Mutational analysis of a minibinder against a Streptomyces EFG/EF2 domain-containing protein

The target was a translation elongation factor EFG/EF2 domain-containing protein from Streptomyces.

Target sequence: MRTFPSRPLREVRVSWVRQNCCGVFAVATVDVEPGPPGFAVEVAGGAVRDPDAHRETAPVFTAALAEGFRAELAARCPRVPLAVTVVVRELVIHPVDSTEHAFRTAGRCAAAEALDRLHGAAPTPVRRAPGRTSTKG

Starting binder sequence: GERVNYFEPRKVRVKSGKEEMILRAKVVSYQDENGRWKVRLQSVDENGTIFRYIFDLDDAEVEEIPE

Predicted complex (target, then binder):
Amino acid sequence: MRTFPSRPLREVRVSWVRQNCCGVFAVATVDVEPGPPGFAVEVAGGAVRDPDAHRETAPVFTAALAEGFRAELAARCPRVPLAVTVVVRELVIHPVDSTEHAFRTAGRCAAAEALDRLHGAAPTPVRRAPGRTSTKG
Amino acid sequence: GERVNYFEPRKVRVKSGKEEMILRAKVVSYQDENGRWKVRLQSVDENGTIFRYIFDLDDAEVEEIPE
């Protein structure tokens, strides 16, 4: 039975940043590895940048990232069983501009990028977010 | 910190350098591929998502706290 992911993916990078009006900041780097059945998220030691400044919000934003990642997989691959560990290698938080919504969007972007790589697409530069998942996905 | 193993979820506080969190987790101390001691905290949310948080044992203090 085919599962997600079909192979390990390294250095899936997402930079969801807007600085001009309604500040938006969510930056993450993840590895996407085959794992036991289910969906797991592992936060590598040292992944959180400036952890002293973000000790209360980092778990919340990690959960939001995971939620977005899982939601995008459910939208794009509803019949594909999950057997995945998402390893967070880097999590960058802005004290004012980072929100749960921003990290949820970053999670969706990371999953979309992972799926694109599995389907043979070249890695996409960080310049888009699947803010509205339409019929094209 | 001390090698700690909680094979059943417990309410714990972990402090590692500047990182601090409170969660209900299983705790496992282990050596990685390079022989460095690590501590892993693992929790499962209501949707079945598993979260693992990995710290260097030398830098981490894990304390069980009251429910």
């Amino acid at each position: 039975m085919r599962t997600f992911p079909s192979r390990p993916l390294r250095e899936v990078r997402v930079s969801w940043v807007r600085q001009n009006c309604c500040g938006v900041f969510a930056v993450a780097t993840v590895d996407v590895e085959p794992g036991p059945p289910g969906f797991a998220v592992e936060v590598a030691g040292g992944a959180v940048r400036d952890p002293d400044a973000h000790r209360e919000t980092a778990p919340v934003f990690t959960a939001a990232l995971a939620e977005g990642f899982r939601a995008e997989l459910a939208a794009r691959c509803p019949r594909v069983p999950l057997a995945v560990t998402v390893v967070v290698r880097e999590l960058v938080i802005h004290p004012v501009d980072s929100t749960e919504h921003a990290f949820r969007t970053a999670g969706r972007c990371a999953a979309a990028e992972a799926l694109d790589r599995l389907h043979g697409a070249a890695p996409t530069p960080v310049r888009r977010a699947p803010g509205r998942t339409s019929t094209k996905g | 910190g001390e090698r700690v193993n909680y094979f059943e979820p417990r309410k714990v506080r972990v402090k590692s350098g500047k990182e601090e969190m409170i969660l209900r987790a299983k705790v496992v101390s282990y050596q990685d591929e390079n022989g460095r001691w690590k501590v892993r905290l693992q929790s499962v949310d209501e949707n079945g998502t598993i979260f693992r948080y990995i710290f260097d044992l030398d830098d981490a203090e894990v304390e069980e706290i009251p429910e």

All structures and binding effects described here were computed, and none should be taken as an experimental finding.

Step 1. The binder's R52H variant was predicted to bind less strongly than the starting design, which remained the current lead. R52, on binder strand 4, had formed backbone hydrogen bonds with target V41 and V43 while its side chain lay against target E42 in a salt bridge. Histidine, shorter and mostly uncharged, was probably a poor partner for that glutamate, although the variant could not be placed reliably on the target.

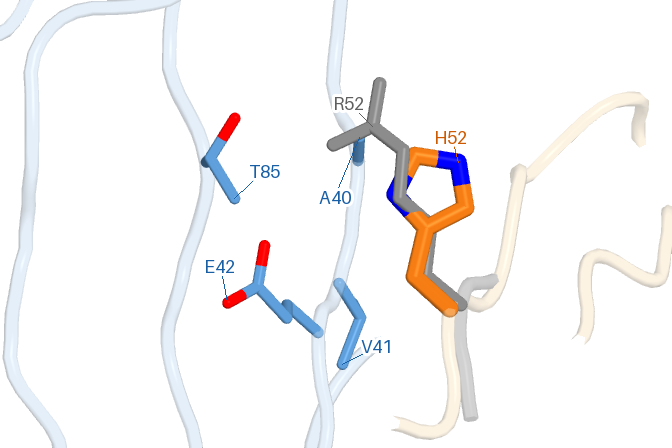
R52H is shown with target A40, V41, E42 and T85, with the old side chain in gray, the new one in orange and target residues in blue. In every panel, a dashed line is a polar contact in that particular model; the text counts only contacts that most of the models share.

Step 2. Variant R52W gave a large predicted loss of affinity and was discarded. No dependable bound arrangement emerged. Tryptophan offered ample surface but no positive charge, suggesting that bulk could not replace the pairing with target E42.

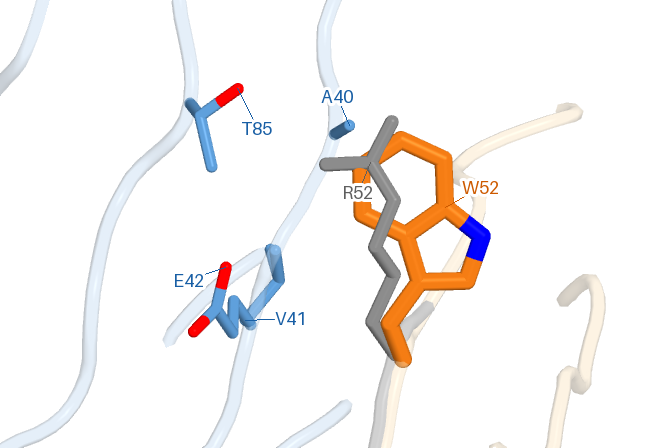
R52W is shown with target A40, V41, E42 and T85.

Step 3. Set against the current lead, T49F was the weaker predicted binder, so threonine stayed. T49, also on strand 4, had rested against target F39 and hydrogen-bonded to target R70, a helix residue. Phenylalanine removed the hydroxyl and added a large ring. Either could have been responsible, but the modelled complex was too uncertain to tell.

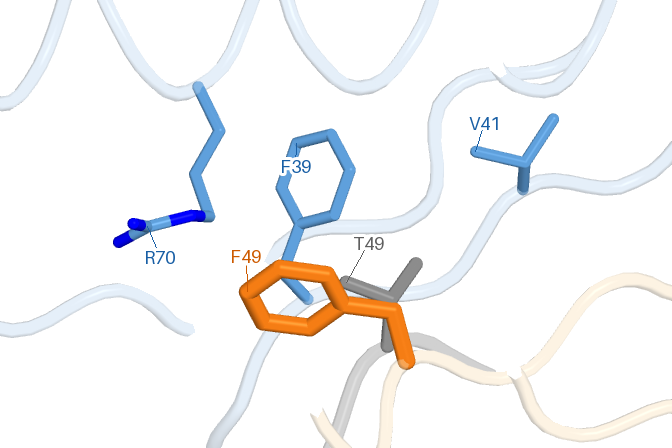
T49F is shown with target F39, V41 and R70.

Step 4. The finding for Y53S was that predicted binding held steady, and the lead was unchanged. The tyrosine on strand 4 had leaned on target V43, which serine only grazed. The ring's contact therefore appeared to contribute little.

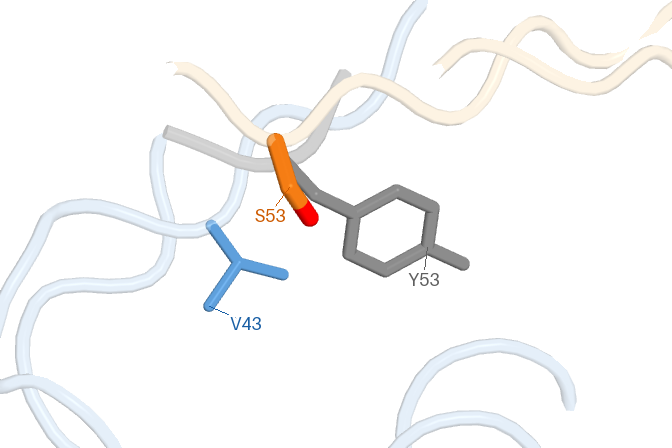
Y53S is shown with target V43.

Step 5. E19N made the design bind better in the predictions, and the variant became the current lead. E19, on binder strand 2, had touched target P51, whereas asparagine made no persistent contact with the target. The contacts did not explain the gain.

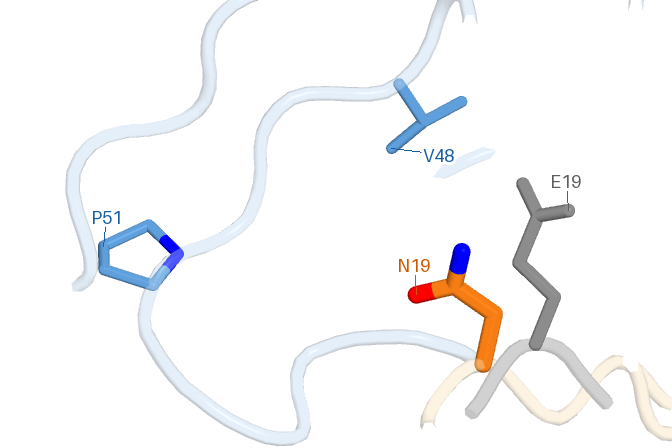
E19N is shown with target V48 and P51.

Step 6. Retested alongside N19, R52H seemed from the predictions to bind far less strongly than the current lead. Arginine had again been paired with target E42, and histidine again left the binder without a well-defined position. The gain at binder position 19 evidently had not relieved the dependence on R52.

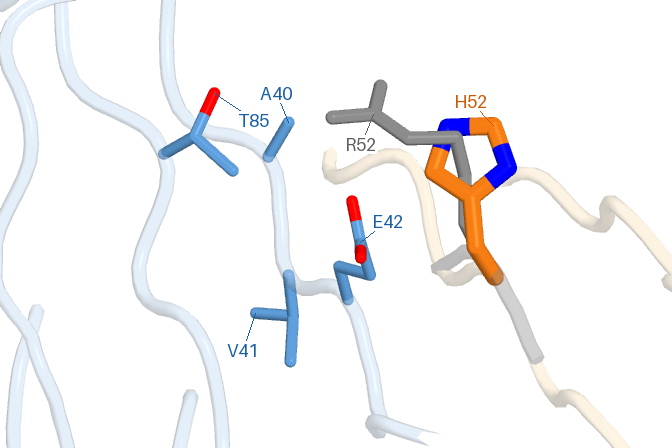
R52H is shown with target A40, V41, E42 and T85.

Step 7. Variant I50R gave a predicted gain in affinity and was carried forward. Like isoleucine, arginine at this strand 4 position lay against target A40 and made backbone hydrogen bonds with target F39 and V41. These unchanged contacts offered no clear cause. Arginine may have suited a partly exposed site, with its aliphatic stem covering the alanine and its charged tip reaching polar surroundings.

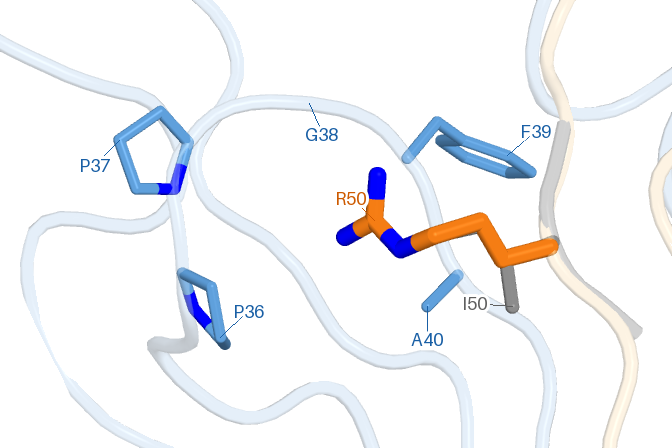
I50R is shown with target P36, P37, G38, F39 and A40.

Step 8. Compared with the current lead, M21F was predicted to bind more tightly, and it joined E19N and I50R. M21, on strand 2, had contacted A58 and P59 in a target helix. Phenylalanine kept those contacts and also reached V48 in a target loop. The broader, more rigid side chain probably covered this nonpolar patch more fully.

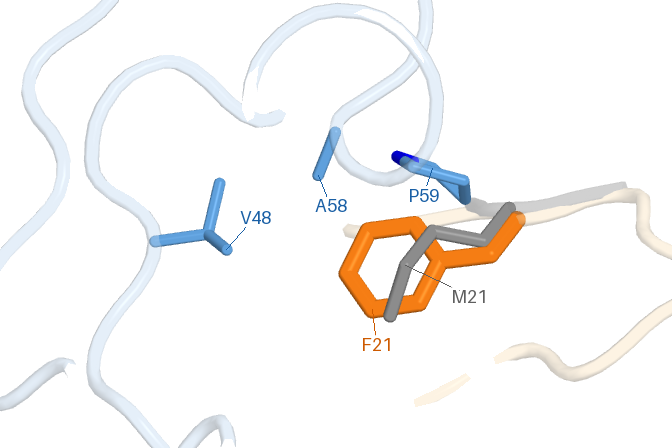
M21F is shown with target V48, A58 and P59.

Step 9. The result for N19Y was that predicted binding deteriorated sharply, and asparagine was retained. In the current lead, binder N19 now sat against target V48. Tyrosine preserved that contact and added target A53, so touching more of the target was not sufficient. The ring may have been awkward to accommodate, though the contacts did not establish this.

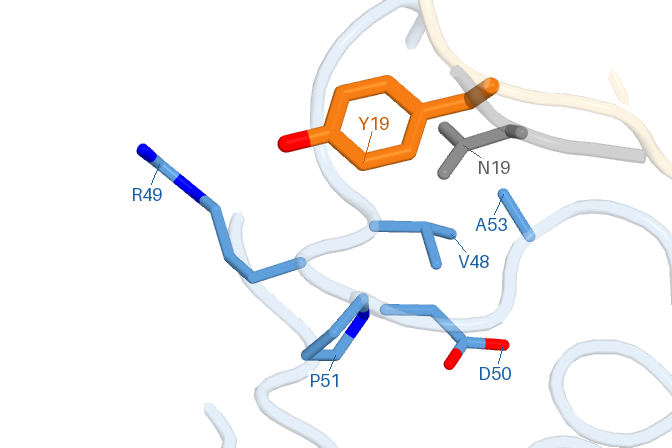
N19Y is shown with target V48, R49, D50, P51 and A53.

Step 10. I54R made the design a far worse predicted binder and was dropped. I54, on strand 4, had packed against target E42 and formed backbone hydrogen bonds with target V43 and G45. Arginine exchanged all of these for a salt bridge to E42. The new charge pair apparently did not compensate for the lost packing and strand pairing.

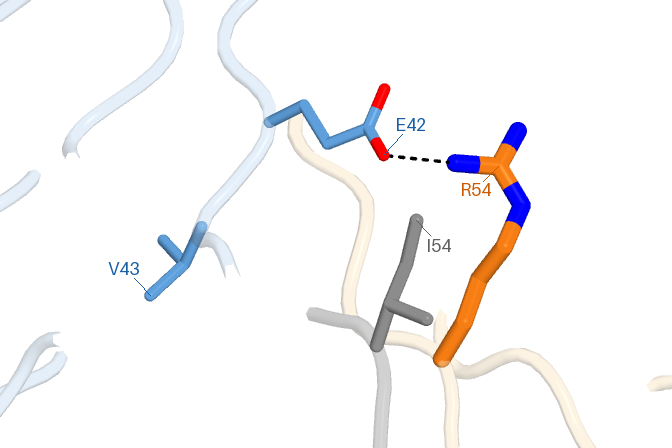
I54R is shown with target E42 and V43.

Step 11. The R50V variant appeared in the predictions to bind less strongly than the current lead, which kept R50. Valine preserved the backbone bonds to target F39 and V41 and the contact with target A40. Elsewhere, target R55 gained a salt bridge to binder E20 but also came near the like-charged binder R13, with an unclear net effect. Together with step 7, this suggested that position 50 preferred a long, charged side chain to a branched, nonpolar one.

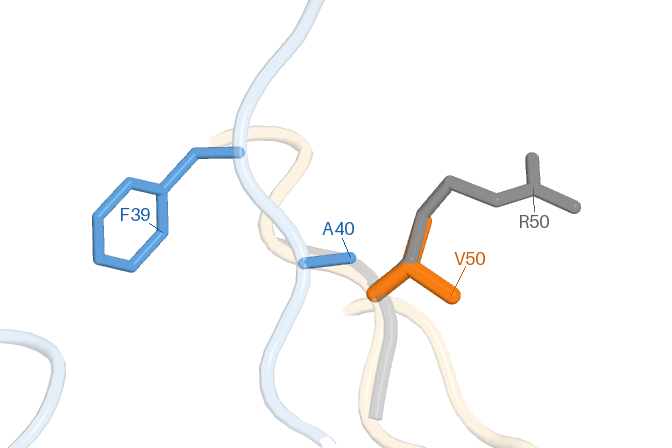
R50V is shown with target F39 and A40.

Step 12. Variant K18W brought a predicted loss of affinity and was not kept. K18, in a binder loop, had touched target P51, and tryptophan extended this contact to target D50. However, binder I54 lost its backbone hydrogen bonding to target V43. The bulky ring may have shifted the binder at the expense of pairing along strand 4.

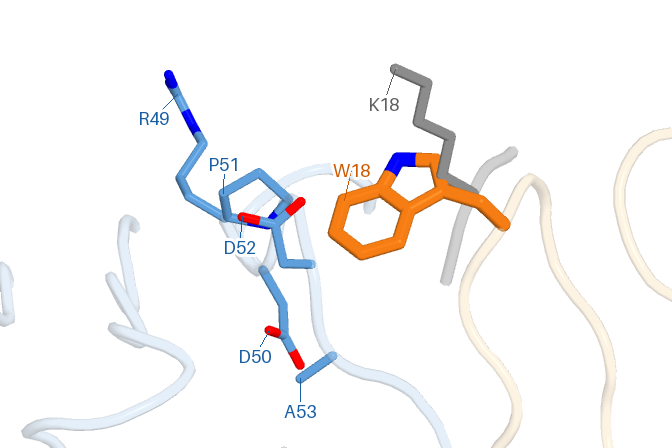
K18W is shown with target R49, D50, P51, D52 and A53.

Step 13. Relative to the current lead, I54V was computed to bind more weakly, so isoleucine remained. Valine maintained the contact with target E42 and the backbone bonds to target V43 and G45, leaving no obvious cause. Being one carbon smaller, it may have packed less closely.

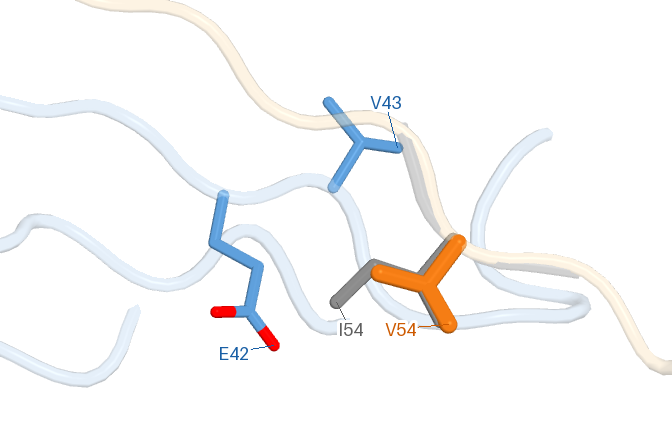
I54V is shown with target E42 and V43.

Step 14. For N19M, the conclusion was that predicted binding deteriorated, and the lead stood. Methionine lay against target V48, as asparagine had, so the contacts did not account for the difference. As with tyrosine, a larger and less polar side chain was disfavored at binder position 19.

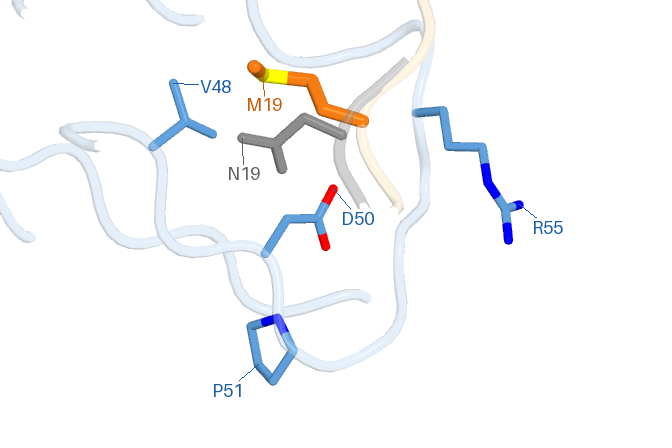
N19M is shown with target V48, D50, P51 and R55.

Step 15. N19E, a return to the starting residue, made the design a better predicted binder and was adopted. Whereas asparagine had touched target V48, glutamate lay against target G45 and P51 and hydrogen-bonded to the backbone of target G46. Meanwhile, binder I54 lost its contact with target E42 and its backbone bonds to target V43 and G45. The new hold on the glycine loop, absent from the starting design, may have outweighed those losses. Because the preference was opposite to that in step 5, it appeared to depend on I50R, M21F or both.

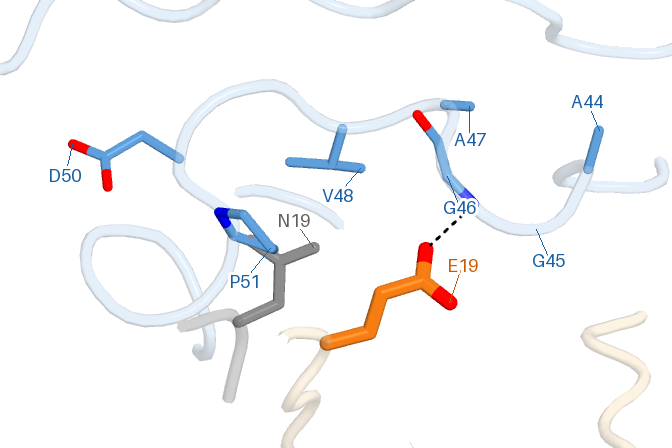
N19E is shown with target A44, G45, G46, A47, V48, D50 and P51.

Step 16. The R52S variant was expected to bind less strongly than the current lead and was set aside. Serine kept the backbone hydrogen bonds with target V41 and V43 but lost the packing and salt bridge with target E42. With strand pairing intact, the loss pointed to the arginine side chain itself, consistent with the histidine and tryptophan results.

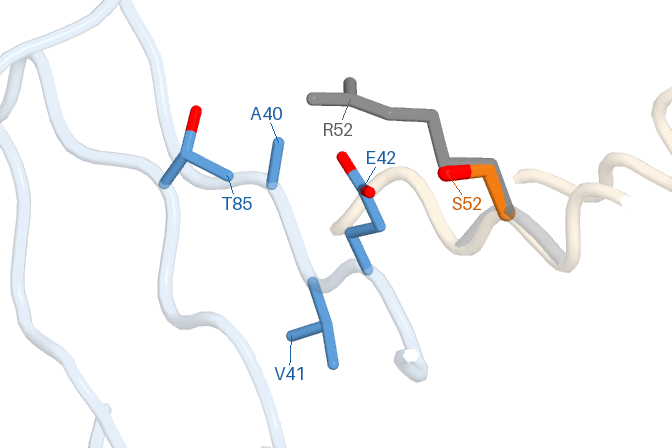
R52S is shown with target A40, V41, E42 and T85.

The best design overall came from step 15 and differed from the start only by M21F and I50R. It was predicted to bind far better than the starting design, and its interface was modelled with confidence.

Final binder sequence: GERVNYFEPRKVRVKSGKEEFILRAKVVSYQDENGRWKVRLQSVDENGTRFRYIFDLDDAEVEEIPE

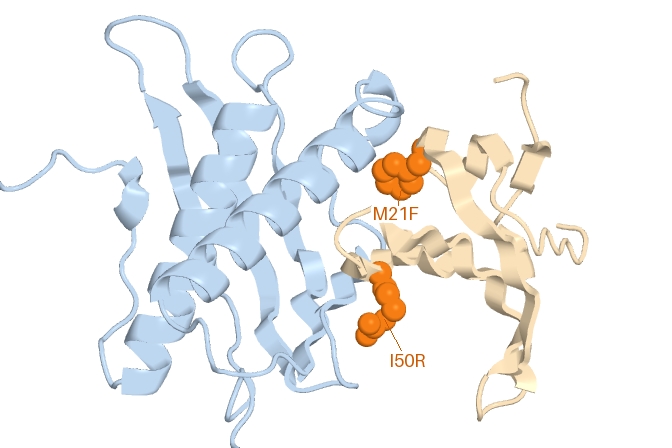
The whole final complex is shown with the target in pale blue, the binder in pale orange and the changed binder side chains, F21 and R50, as orange spheres.

Overall, the predictions favored a binder whose strand 4 paired with the target strand from F39 to V43 through the backbone of binder positions 50 and 52. Arginine was the best residue tried at each: R52 formed a salt bridge with target E42, while R50 covered target A40 and, in the final complex, hydrogen-bonded to the backbone of target P37. Small, polar T49 engaged target F39 and R70. Binder F51, never varied, lay against target V41, T62, A63 and A66, and binder position 53 tolerated serine.

On strand 2, the predictions favored an aromatic ring at position 21 against target V48, A58 and P59 and, once F21 and R50 were present, glutamate at position 19 reaching target G46. Binder E20 and I22 engaged target R55 through a salt bridge and backbone bonding, respectively, although neither was mutated.

The predictions argued against replacing R52, introducing bulky aromatics at binder positions 18, 19 or 49, and using methionine at 19 or branched nonpolar residues at 50. Isoleucine was preferred to arginine or valine at 54, although that comparison preceded the loss of its contacts.